# Mutations in a nanobody designed against a Trueperella toxin

Target, a toxin from Trueperella (possibly a single domain): MKLHASARKHQVNQGLTDDGIILAAEFALWVEPLDDENPQRELRLGFDDAGRLLETVVLIFDSGNELIIHAMKARPQYIALLP

Starting nanobody (VHH), numbered sequentially along the chain: QVQLVESGGGSVQAGGSLRLSCAASGNISILGIVGWFRQAPGKEREGVAALKVSDGKGYYADSVKGRFTVSLDNAKNTVYLQMNSLKPEDTALYYCAASESGPSGSYRKEPYKGYWGQGTQVTVSA

Here is the predicted structure of the unmutated complex.
Amino acid sequence: MKLHASARKHQVNQGLTDDGIILAAEFALWVEPLDDENPQRELRLGFDDAGRLLETVVLIFDSGNELIIHAMKARPQYIALLP
Amino acid sequence: QVQLVESGGGSVQAGGSLRLSCAASGNISILGIVGWFRQAPGKEREGVAALKVSDGKGYYADSVKGRFTVSLDNAKNTVYLQMNSLKPEDTALYYCAASESGPSGSYRKEPYKGYWGQGTQVTVSA
Repeated sequence: MKLHASARKHQVNQGLTDDGIILAAEFALWVEPLDDENPQRELRLGFDDAGRLLETVVLIFDSGNELIIHAMKARPQYIALLP
Repeated sequence: QVQLVESGGGSVQAGGSLRLSCAASGNISILGIVGWFRQAPGKEREGVAALKVSDGKGYYADSVKGRFTVSLDNAKNTVYLQMNSLKPEDTALYYCAASESGPSGSYRKEPYKGYWGQGTQVTVSA
């Protein structure tokens, strides 16, 4: 799984790391498709390497490749979606 | 399908230790990451520690580093959270959760949810 530069725009302000963003996208405890396009956008909620809940958006390509295009600390309303 | 069952919660004085267990059953070979989460009354749920199944690497929230250790017993399909030097602020309902390994490579039409246990209470008195 790879990061696009757009996924890093909140990284400094929120103290995120590349490895933490990747972990949160891999440790996805909620995954929701955002469209039916190709590549498809998925919203993921997962915890990073410091225990913070992140929201990420991942592109899913026909090849099976995945690209993270957005990452930030999850907004509080998303925490309520977890069981 | 995977089922997770937590155990080992209880009451302890500050400075004490507890070990939580997360027993996994079902098709556990699909799990990639297993983690521990906690929620104190009136607070949001937070991550505590996680273990990547493929290499056994542990990840820890800053508040628990050096005090808590996550480990895997493959023979028992159980992930442990060893909690040492417990503090009153560690009081919470602790959940085990897991996600599947690897990227799907396929389009999804419906939401996917990870696997969650029902929680085990840890109470640390001053």

All structures and binding outcomes here are in silico predictions, not measurements.

Candidate 1. Y107Q replaced a CDR3 tyrosine that hydrogen-bonded to target Asn38 and Asp62 and lay against Asn38 and Gln40. The mutation was predicted to be neutral, and the starting design remained the current lead. Gln107 contacted target Gln40 and Ile60 and bonded to the Ile60 backbone, so the tyrosine's interactions appeared replaceable.

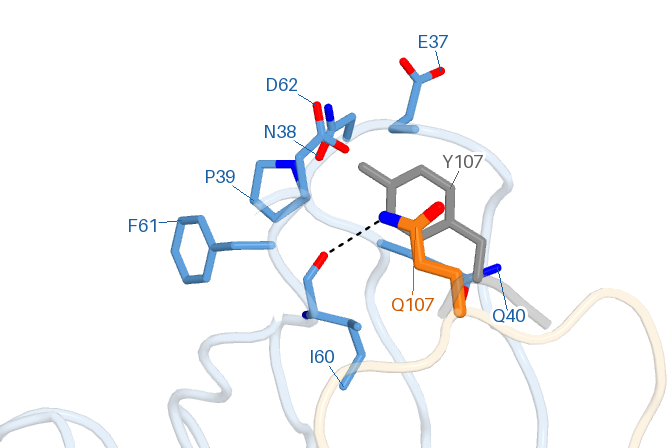
Y107Q near target Asn38, Gln40, Ile60 and Asp62, with the old side chain gray, the new one orange and target residues blue. Dashes in these pictures mark polar contacts in a single prediction; the discussion ignores those that don't recur across predictions.

Candidate 2. Y112R changed a CDR3 residue that rested on target Val31, in a strand, and shared a backbone hydrogen bond with it. The candidate ranked about level with the current lead and was not kept. Arg112 preserved the bond, which needs no particular side chain. The ring's packing on Val31 was lost, as was that of binder Arg108, apparently at little cost.

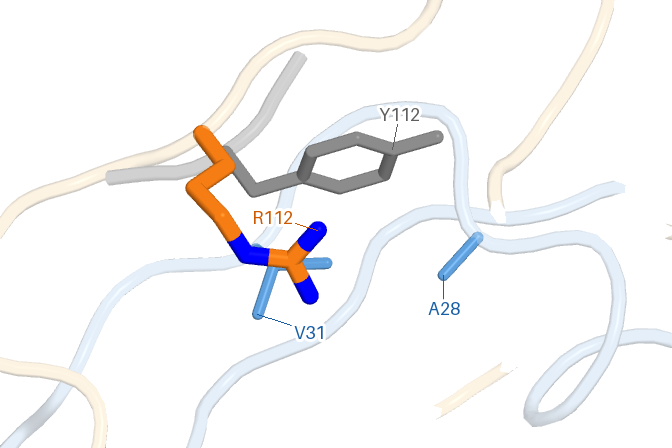
Y112R beside target Ala28 and Val31.

Candidate 3. E100D and S106R were combined in CDR3, where Glu100 had no consistent target contact and Ser106 only grazed target Glu42 and Ile60. Predicted affinity was essentially unchanged, and the current lead stood. Asp100 brushed target Phe27, while Arg106 remained as peripheral as the serine, forming no salt bridge with Glu42.

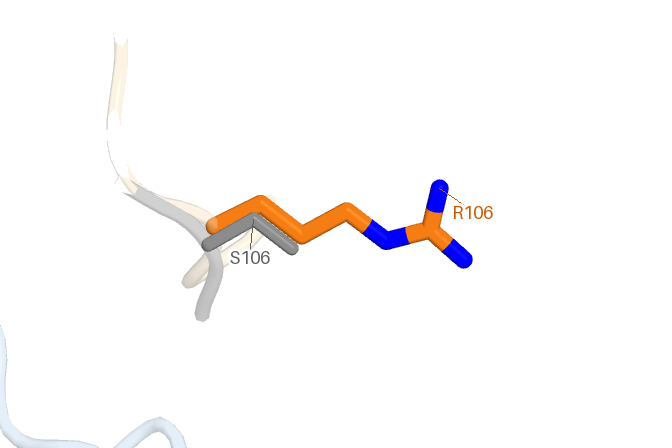
S106R, with no target residue near enough to be drawn.

Candidate 4. E100D and S106R were tested again, together with K57S at a CDR2 lysine that had no stable target contact. This candidate was predicted to bind better and became the current lead with all three mutations. Ser57 only skimmed target Phe27. Elsewhere, binder Arg45 bonded to the backbone of target Leu82, Glu46 met target Gly51 and Tyr59 met Phe27, while binder Phe37 and Ser99 each lost some packing. Comparison with candidate 3 pointed to K57S, whose shorter side chain may have let neighboring residues settle against the target.

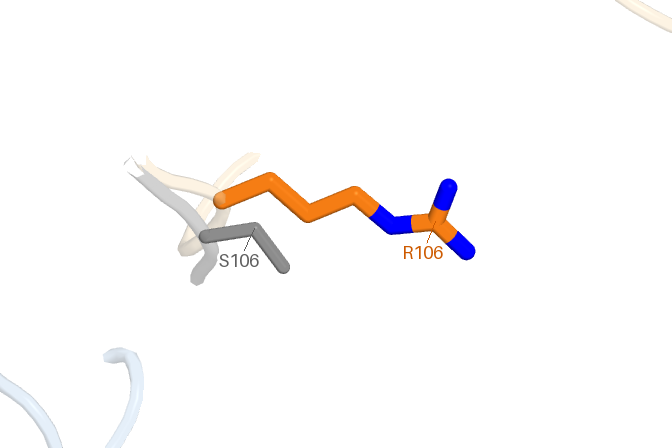
S106R in candidate 4, with no target residue within drawing range.

Candidate 5. K52Y in CDR2 was combined with Y112I and G114Y in CDR3. Lys52 had lain against target Glu26 and Phe27, forming a salt bridge with Glu26. Tyr112 and Gly114 had made backbone hydrogen bonds with target Val31 and Leu29, respectively. Predicted affinity was far lower, and the candidate was rejected. The binder shifted, and the salt bridge and both backbone bonds disappeared. Tyr52 now touched target Leu23 and Phe27, Ile112 touched Val31, and Tyr114 touched Leu29 and Trp30. Side-chain packing probably could not replace the pairing with the target strand, although no single mutation could be blamed.

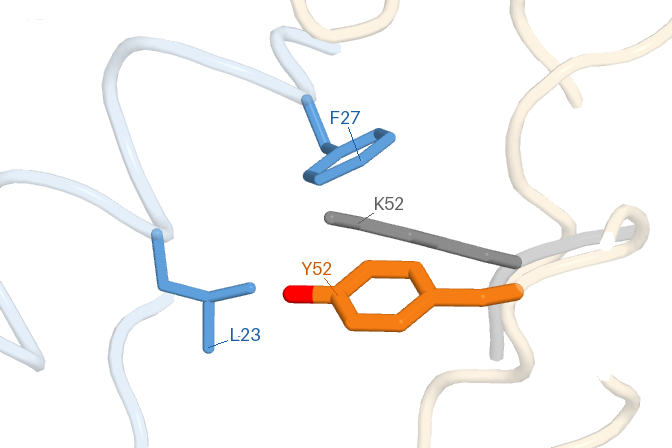
K52Y near target Leu23 and Phe27, with the old binder overlaid on the new pose.

Candidate 6. S101I altered a CDR3 serine that had no persistent contact with the target. It underperformed the current lead in silico and was dropped. Ile101 did reach target Ala28, but a branched hydrocarbon may have been a poor match for the polar backbone of that loop.

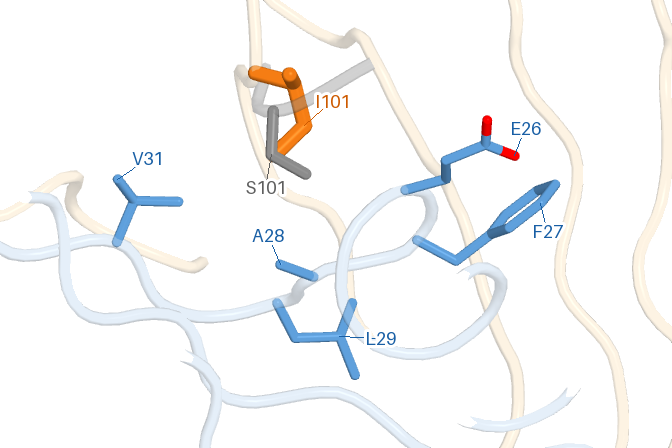
S101I beside target Glu26, Phe27, Ala28 and Leu29.

Candidate 7. I33V shortened a CDR1 side chain that sat against Phe27 in a target loop. The candidate ranked better and became the current lead. Val33 retained that contact, while framework Trp116 exchanged packing on target Leu82 for packing on Trp30. Removing one carbon may have eased the fit around the Phe27 ring while keeping a hydrophobic surface against it.

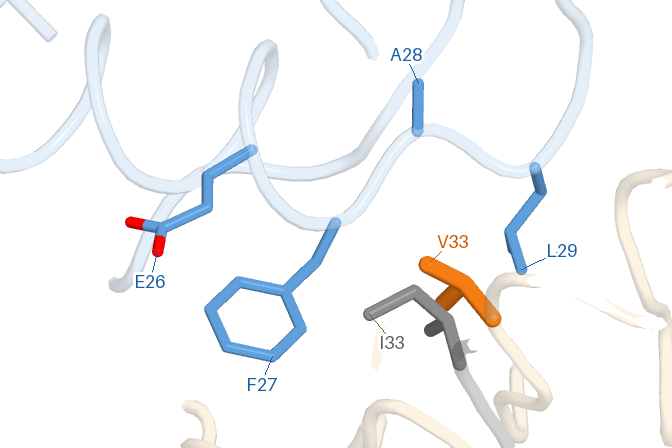
I33V next to target Phe27 and its neighbors Glu26, Ala28 and Leu29.

Candidate 8. V33A trimmed the same Phe27-facing side chain further. It was predicted to bind worse, so valine stayed. Ala33 still touched target Phe27, but the binder moved. Despite some new packing elsewhere, its Ala50 left Phe27, its Phe37 left target Pro83, and its Arg45 lost the bond to target Leu82. Position 33 seemed to have a size optimum, with isoleucine too large and alanine too small.

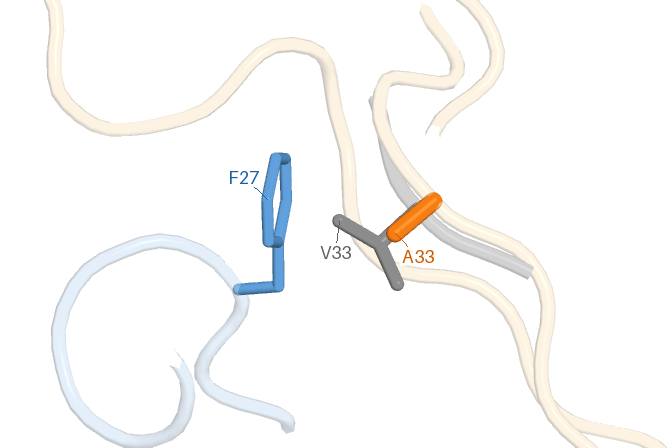
V33A beside target Phe27, with the old binder superimposed on the new pose.

Candidate 9. P103S and E110N changed two CDR3 residues, of which Pro103 had no regular target contact and Glu110 only brushed target Pro33. The pair was predicted to be beneficial, and both entered the current lead. Neither new residue held a contact. Binder Lys113 gained packing on target Trp30, Tyr112 lost its packing on target Val31, and Arg108 lay against target Glu42, though near the like-charged target Arg44. The effect was probably indirect, through loop shape or the removal of a negative charge near an acidic surface, and could not be assigned to either mutation.

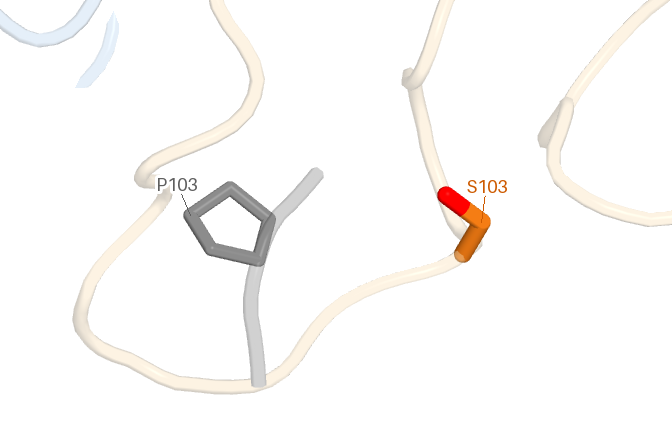
P103S, with the old binder overlaid on the new pose and no target residue close enough to show.

Candidate 10. R106H and R108K replaced two CDR3 arginines. Arg106 had grazed target Ile60, and Arg108 had formed a salt bridge with target Glu42 while lying close to target Arg44. The candidate ranked about the same as the current lead and was set aside. His106 remained marginal, and Lys108 rested on target Pro33. Losing the salt bridge may have been offset by relief from the repulsion with Arg44.

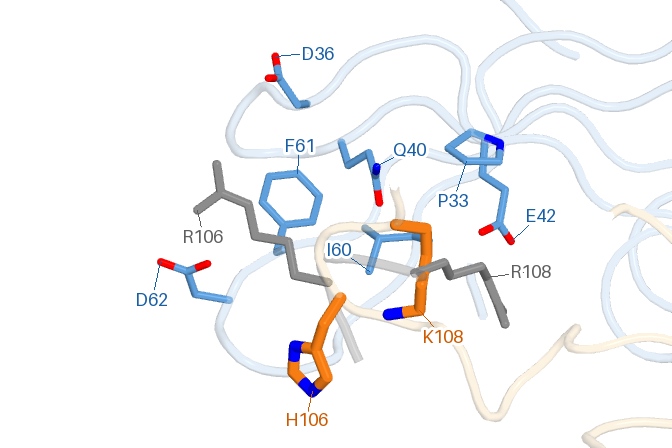
R108K and R106H near target Pro33, Gln40, Glu42, Ile60 and Asp62.

Candidate 11. S57V put a branched hydrophobic residue in place of the CDR2 serine that skimmed target Phe27. It was predicted to be strongly deleterious and was discarded. Val57 made no lasting contact, and the pose changed. Framework Phe37 and Arg45 lost their contacts with target Pro83 and Leu82, respectively, although others appeared, including a backbone bond from binder Tyr112 to target Val31. As in candidate 4, position 57 seemed to act indirectly, perhaps through the shape of CDR2.

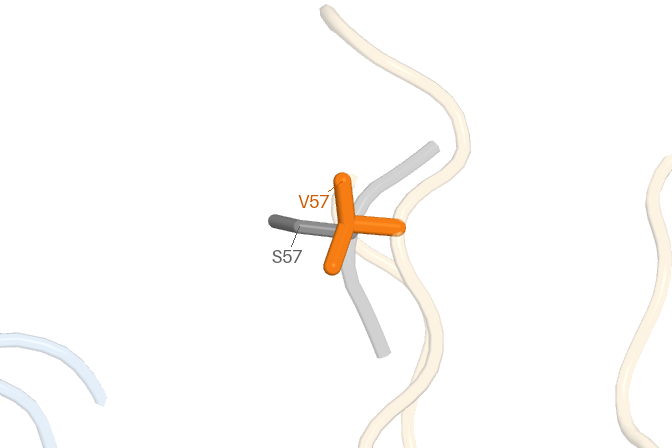
S57V, with the old binder laid over the new pose and no target residue in drawing range.

Candidate 12. G105F added an aromatic ring at a CDR3 glycine that lightly touched target Ile60. The candidate ranked far worse, and glycine was retained. Phe105 lay against target Val31 and Arg44, while binder Arg108 lost its packing on target Glu42. The loop may have needed the flexibility or small size of glycine more than the added contact.

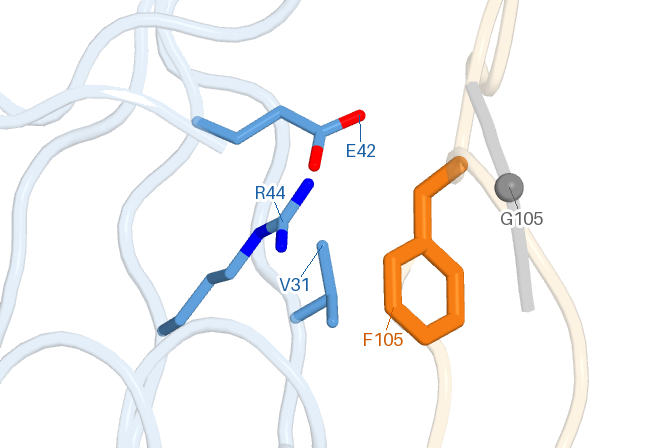
G105F near target Val31, Glu42 and Arg44, with the old binder overlaid on the new pose.

Candidate 13. Y107G removed the CDR3 ring that, in the current lead, contacted target Asp36 and Gln40 and hydrogen-bonded to the Asp36 backbone. Predicted affinity hardly changed, and the mutation was not adopted. Gly107 bonded to Gln40 through its own backbone. Together with candidate 1, this suggested that the side chain contributed little despite its contacts.

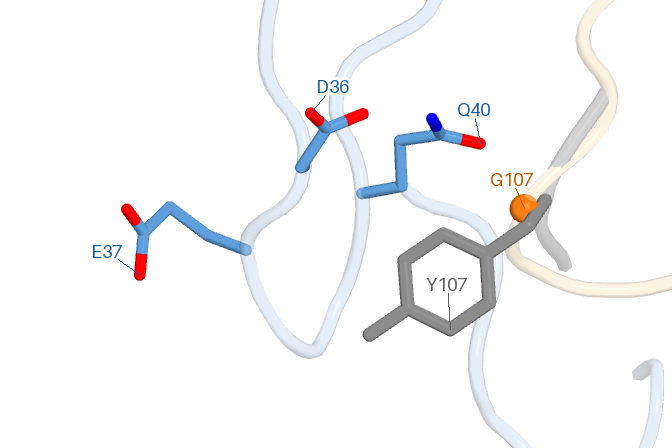
Y107G beside target Asp36, Glu37 and Gln40.

Candidate 14. G58L in CDR2 was combined with Y107H and K113M in CDR3. Gly58 had grazed target Phe27, and Tyr107 had contacted target Asp36 and Gln40. Lys113 had lain along target Trp30, Val31 and Glu32, with a backbone bond to Val31 and a salt bridge to Glu32. The set was predicted to be neutral, leaving the current lead in place. Leu58 stayed marginal, and Met113 kept only the Trp30 contact. His107 touched target Asn38, Gln40 and Ile60 and bonded to the Ile60 backbone, while binder Ser57 moved against Phe27. These gains may have balanced the losses at position 113.

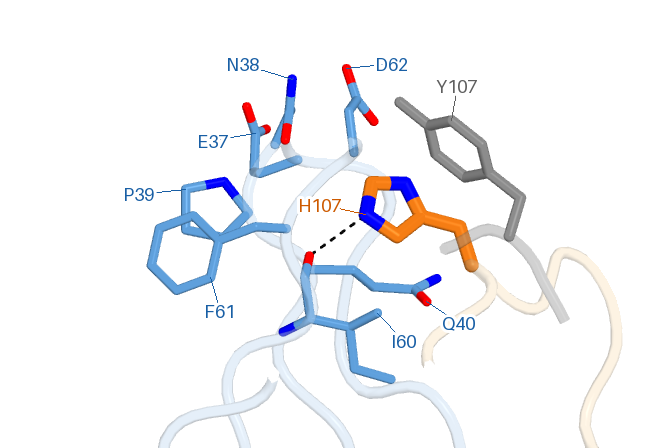
Y107H among target Asn38, Gln40, Ile60 and Asp62.

Candidate 15. S99N, D100Y and R106G all fell in CDR3. Ser99 had bonded to the backbone of target Ala28 and touched Leu29, whereas Asp100 and Arg106 had only brushed target Val31 and Ile60, respectively. The candidate was predicted to bind worse and was not kept. Asn99 preserved the serine's interactions and also reached Val31, while Tyr100 and Gly106 made no stable contact. The contacts did not explain the decline, and no mutation was isolated.

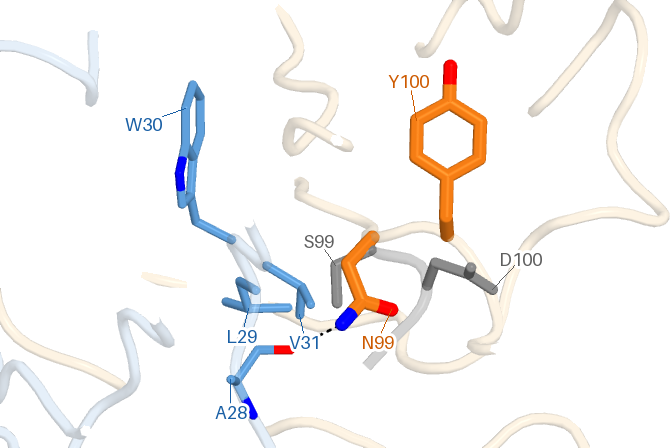
S99N and D100Y near target Ala28, Leu29, Trp30 and Val31.

Candidate 16. S57E introduced a longer, acidic side chain at the CDR2 serine bordering target Phe27. It underperformed by a wide margin in silico, and serine stayed. Glu57 found no partner, and the binder shifted much as it had with valine, again losing framework contacts with target Leu82 and Pro83. Serine had now outranked a basic, a hydrophobic and an acidic residue, which suggested that small size mattered more than charge.

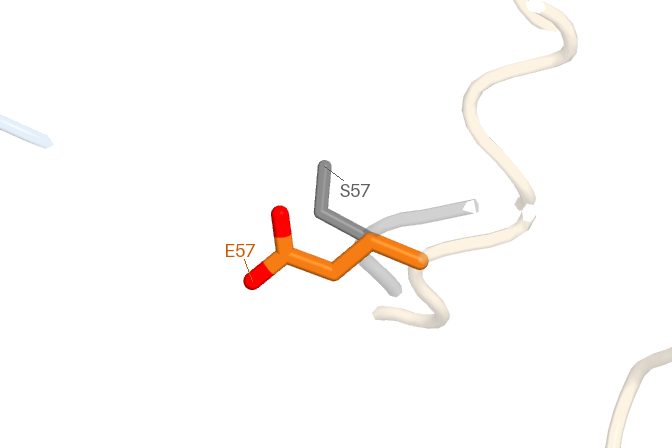
S57E, with the old binder superimposed on the new pose and no target residue near enough to draw.

Candidate 17. K52M removed the charge from a CDR2 residue that rested on target Glu26 and Phe27, without a salt bridge in the current lead. The mutation was predicted to be neutral and was not carried forward. Met52 kept both contacts, and binder Ser101 gained a bond to the backbone of target Ala25. A long, flexible side chain appeared sufficient here, charged or not.

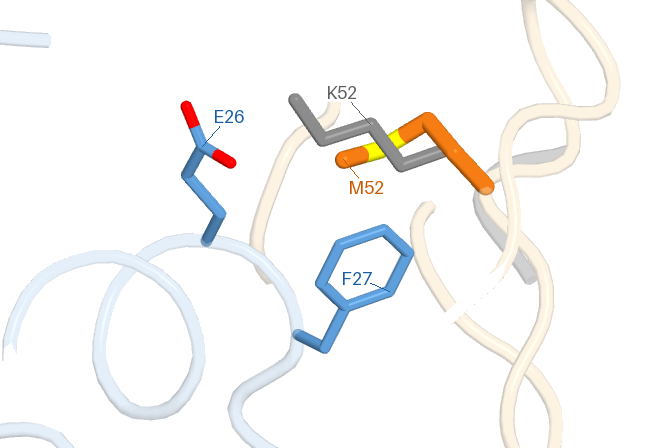
K52M beside target Glu26 and Phe27.

Candidate 18. A97Y enlarged a residue at the base of CDR3 that touched target Leu29. The candidate outperformed the current lead in silico and replaced it. Tyr97 kept the Leu29 contact and hydrogen-bonded to the backbone of target Phe27. Binder Phe37 also met Leu29, and Ser101 bonded to the backbone of target Ala25 and Glu26. The ring probably filled space beside the leucine while placing its hydroxyl within reach of the target loop.

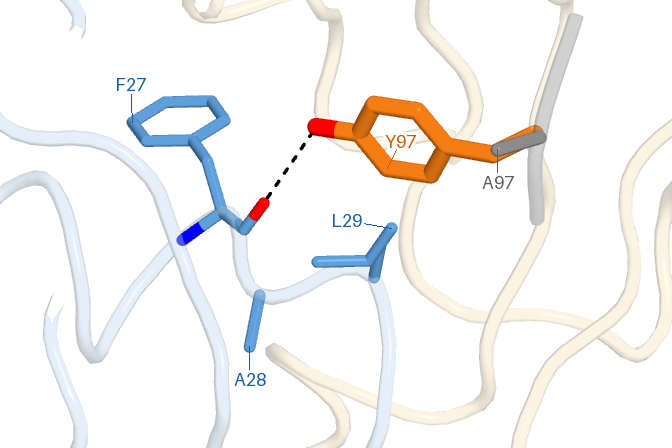
A97Y next to target Phe27, Ala28 and Leu29.

Candidate 19. Y97Q exchanged that tyrosine, with its Leu29 packing and its bond to Phe27, for a flexible amide. Predicted affinity was much lower, and tyrosine was retained. Gln97 still touched target Leu29 and bonded to its backbone instead. However, binder Phe37 and Trp116 both lost contact with Leu29, and Ser101 lost its bond to target Glu26. Glutamine apparently could not support the hydrophobic cluster as the ring had.

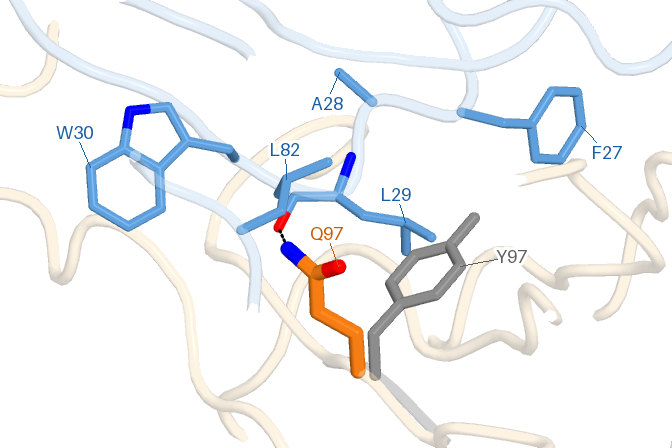
Y97Q near target Phe27, Leu29, Trp30 and Leu82.

The best design was candidate 18, which carried I33V, K57S, A97Y, E100D, P103S, S106R and E110N. It ranked far better than the starting nanobody, and its interface was predicted with confidence.

Final sequence: QVQLVESGGGSVQAGGSLRLSCAASGNISILGVVGWFRQAPGKEREGVAALKVSDGSGYYADSVKGRFTVSLDNAKNTVYLQMNSLKPEDTALYYCYASDSGSSGRYRKNPYKGYWGQGTQVTVSA

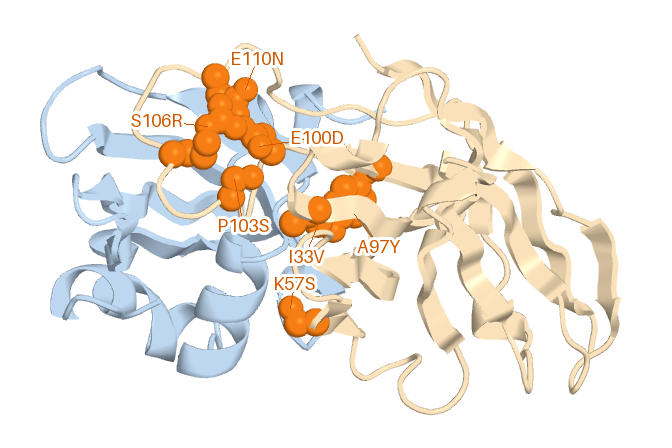
The final complex, with the target pale blue, the binder pale orange and side chains that differ from the start shown as orange spheres.

Overall, the predictions favored close hydrophobic packing around target Phe27 and Leu29. Binder Val33, Ala50, Lys52 and Tyr59 surrounded Phe27, with valine the preferred size at 33 and either lysine or methionine acceptable at 52. Binder Phe37, Tyr97 and Trp116 enclosed Leu29, and position 97 did best with an aromatic ring that could also form a hydrogen bond. Framework Phe37, Arg45, Tyr95 and Trp116 held the target's Leu81 to Pro83 segment, where contacts were lost in several lower-ranking poses.

The favored polar contacts were mostly with the target backbone. Binder Ser99 and Ser101 bonded to it between Ala25 and Ala28, while binder Gly47, Asp62 and Lys113 paired backbone to backbone with target Gly51, Asp49 and Val31, respectively. Salt bridges appeared less important, and binder position 107 tolerated very different residues. The predictions favored keeping serine at 57 and 101 and glycine at 105, and avoiding bulkier side chains there, even ones that added target contacts.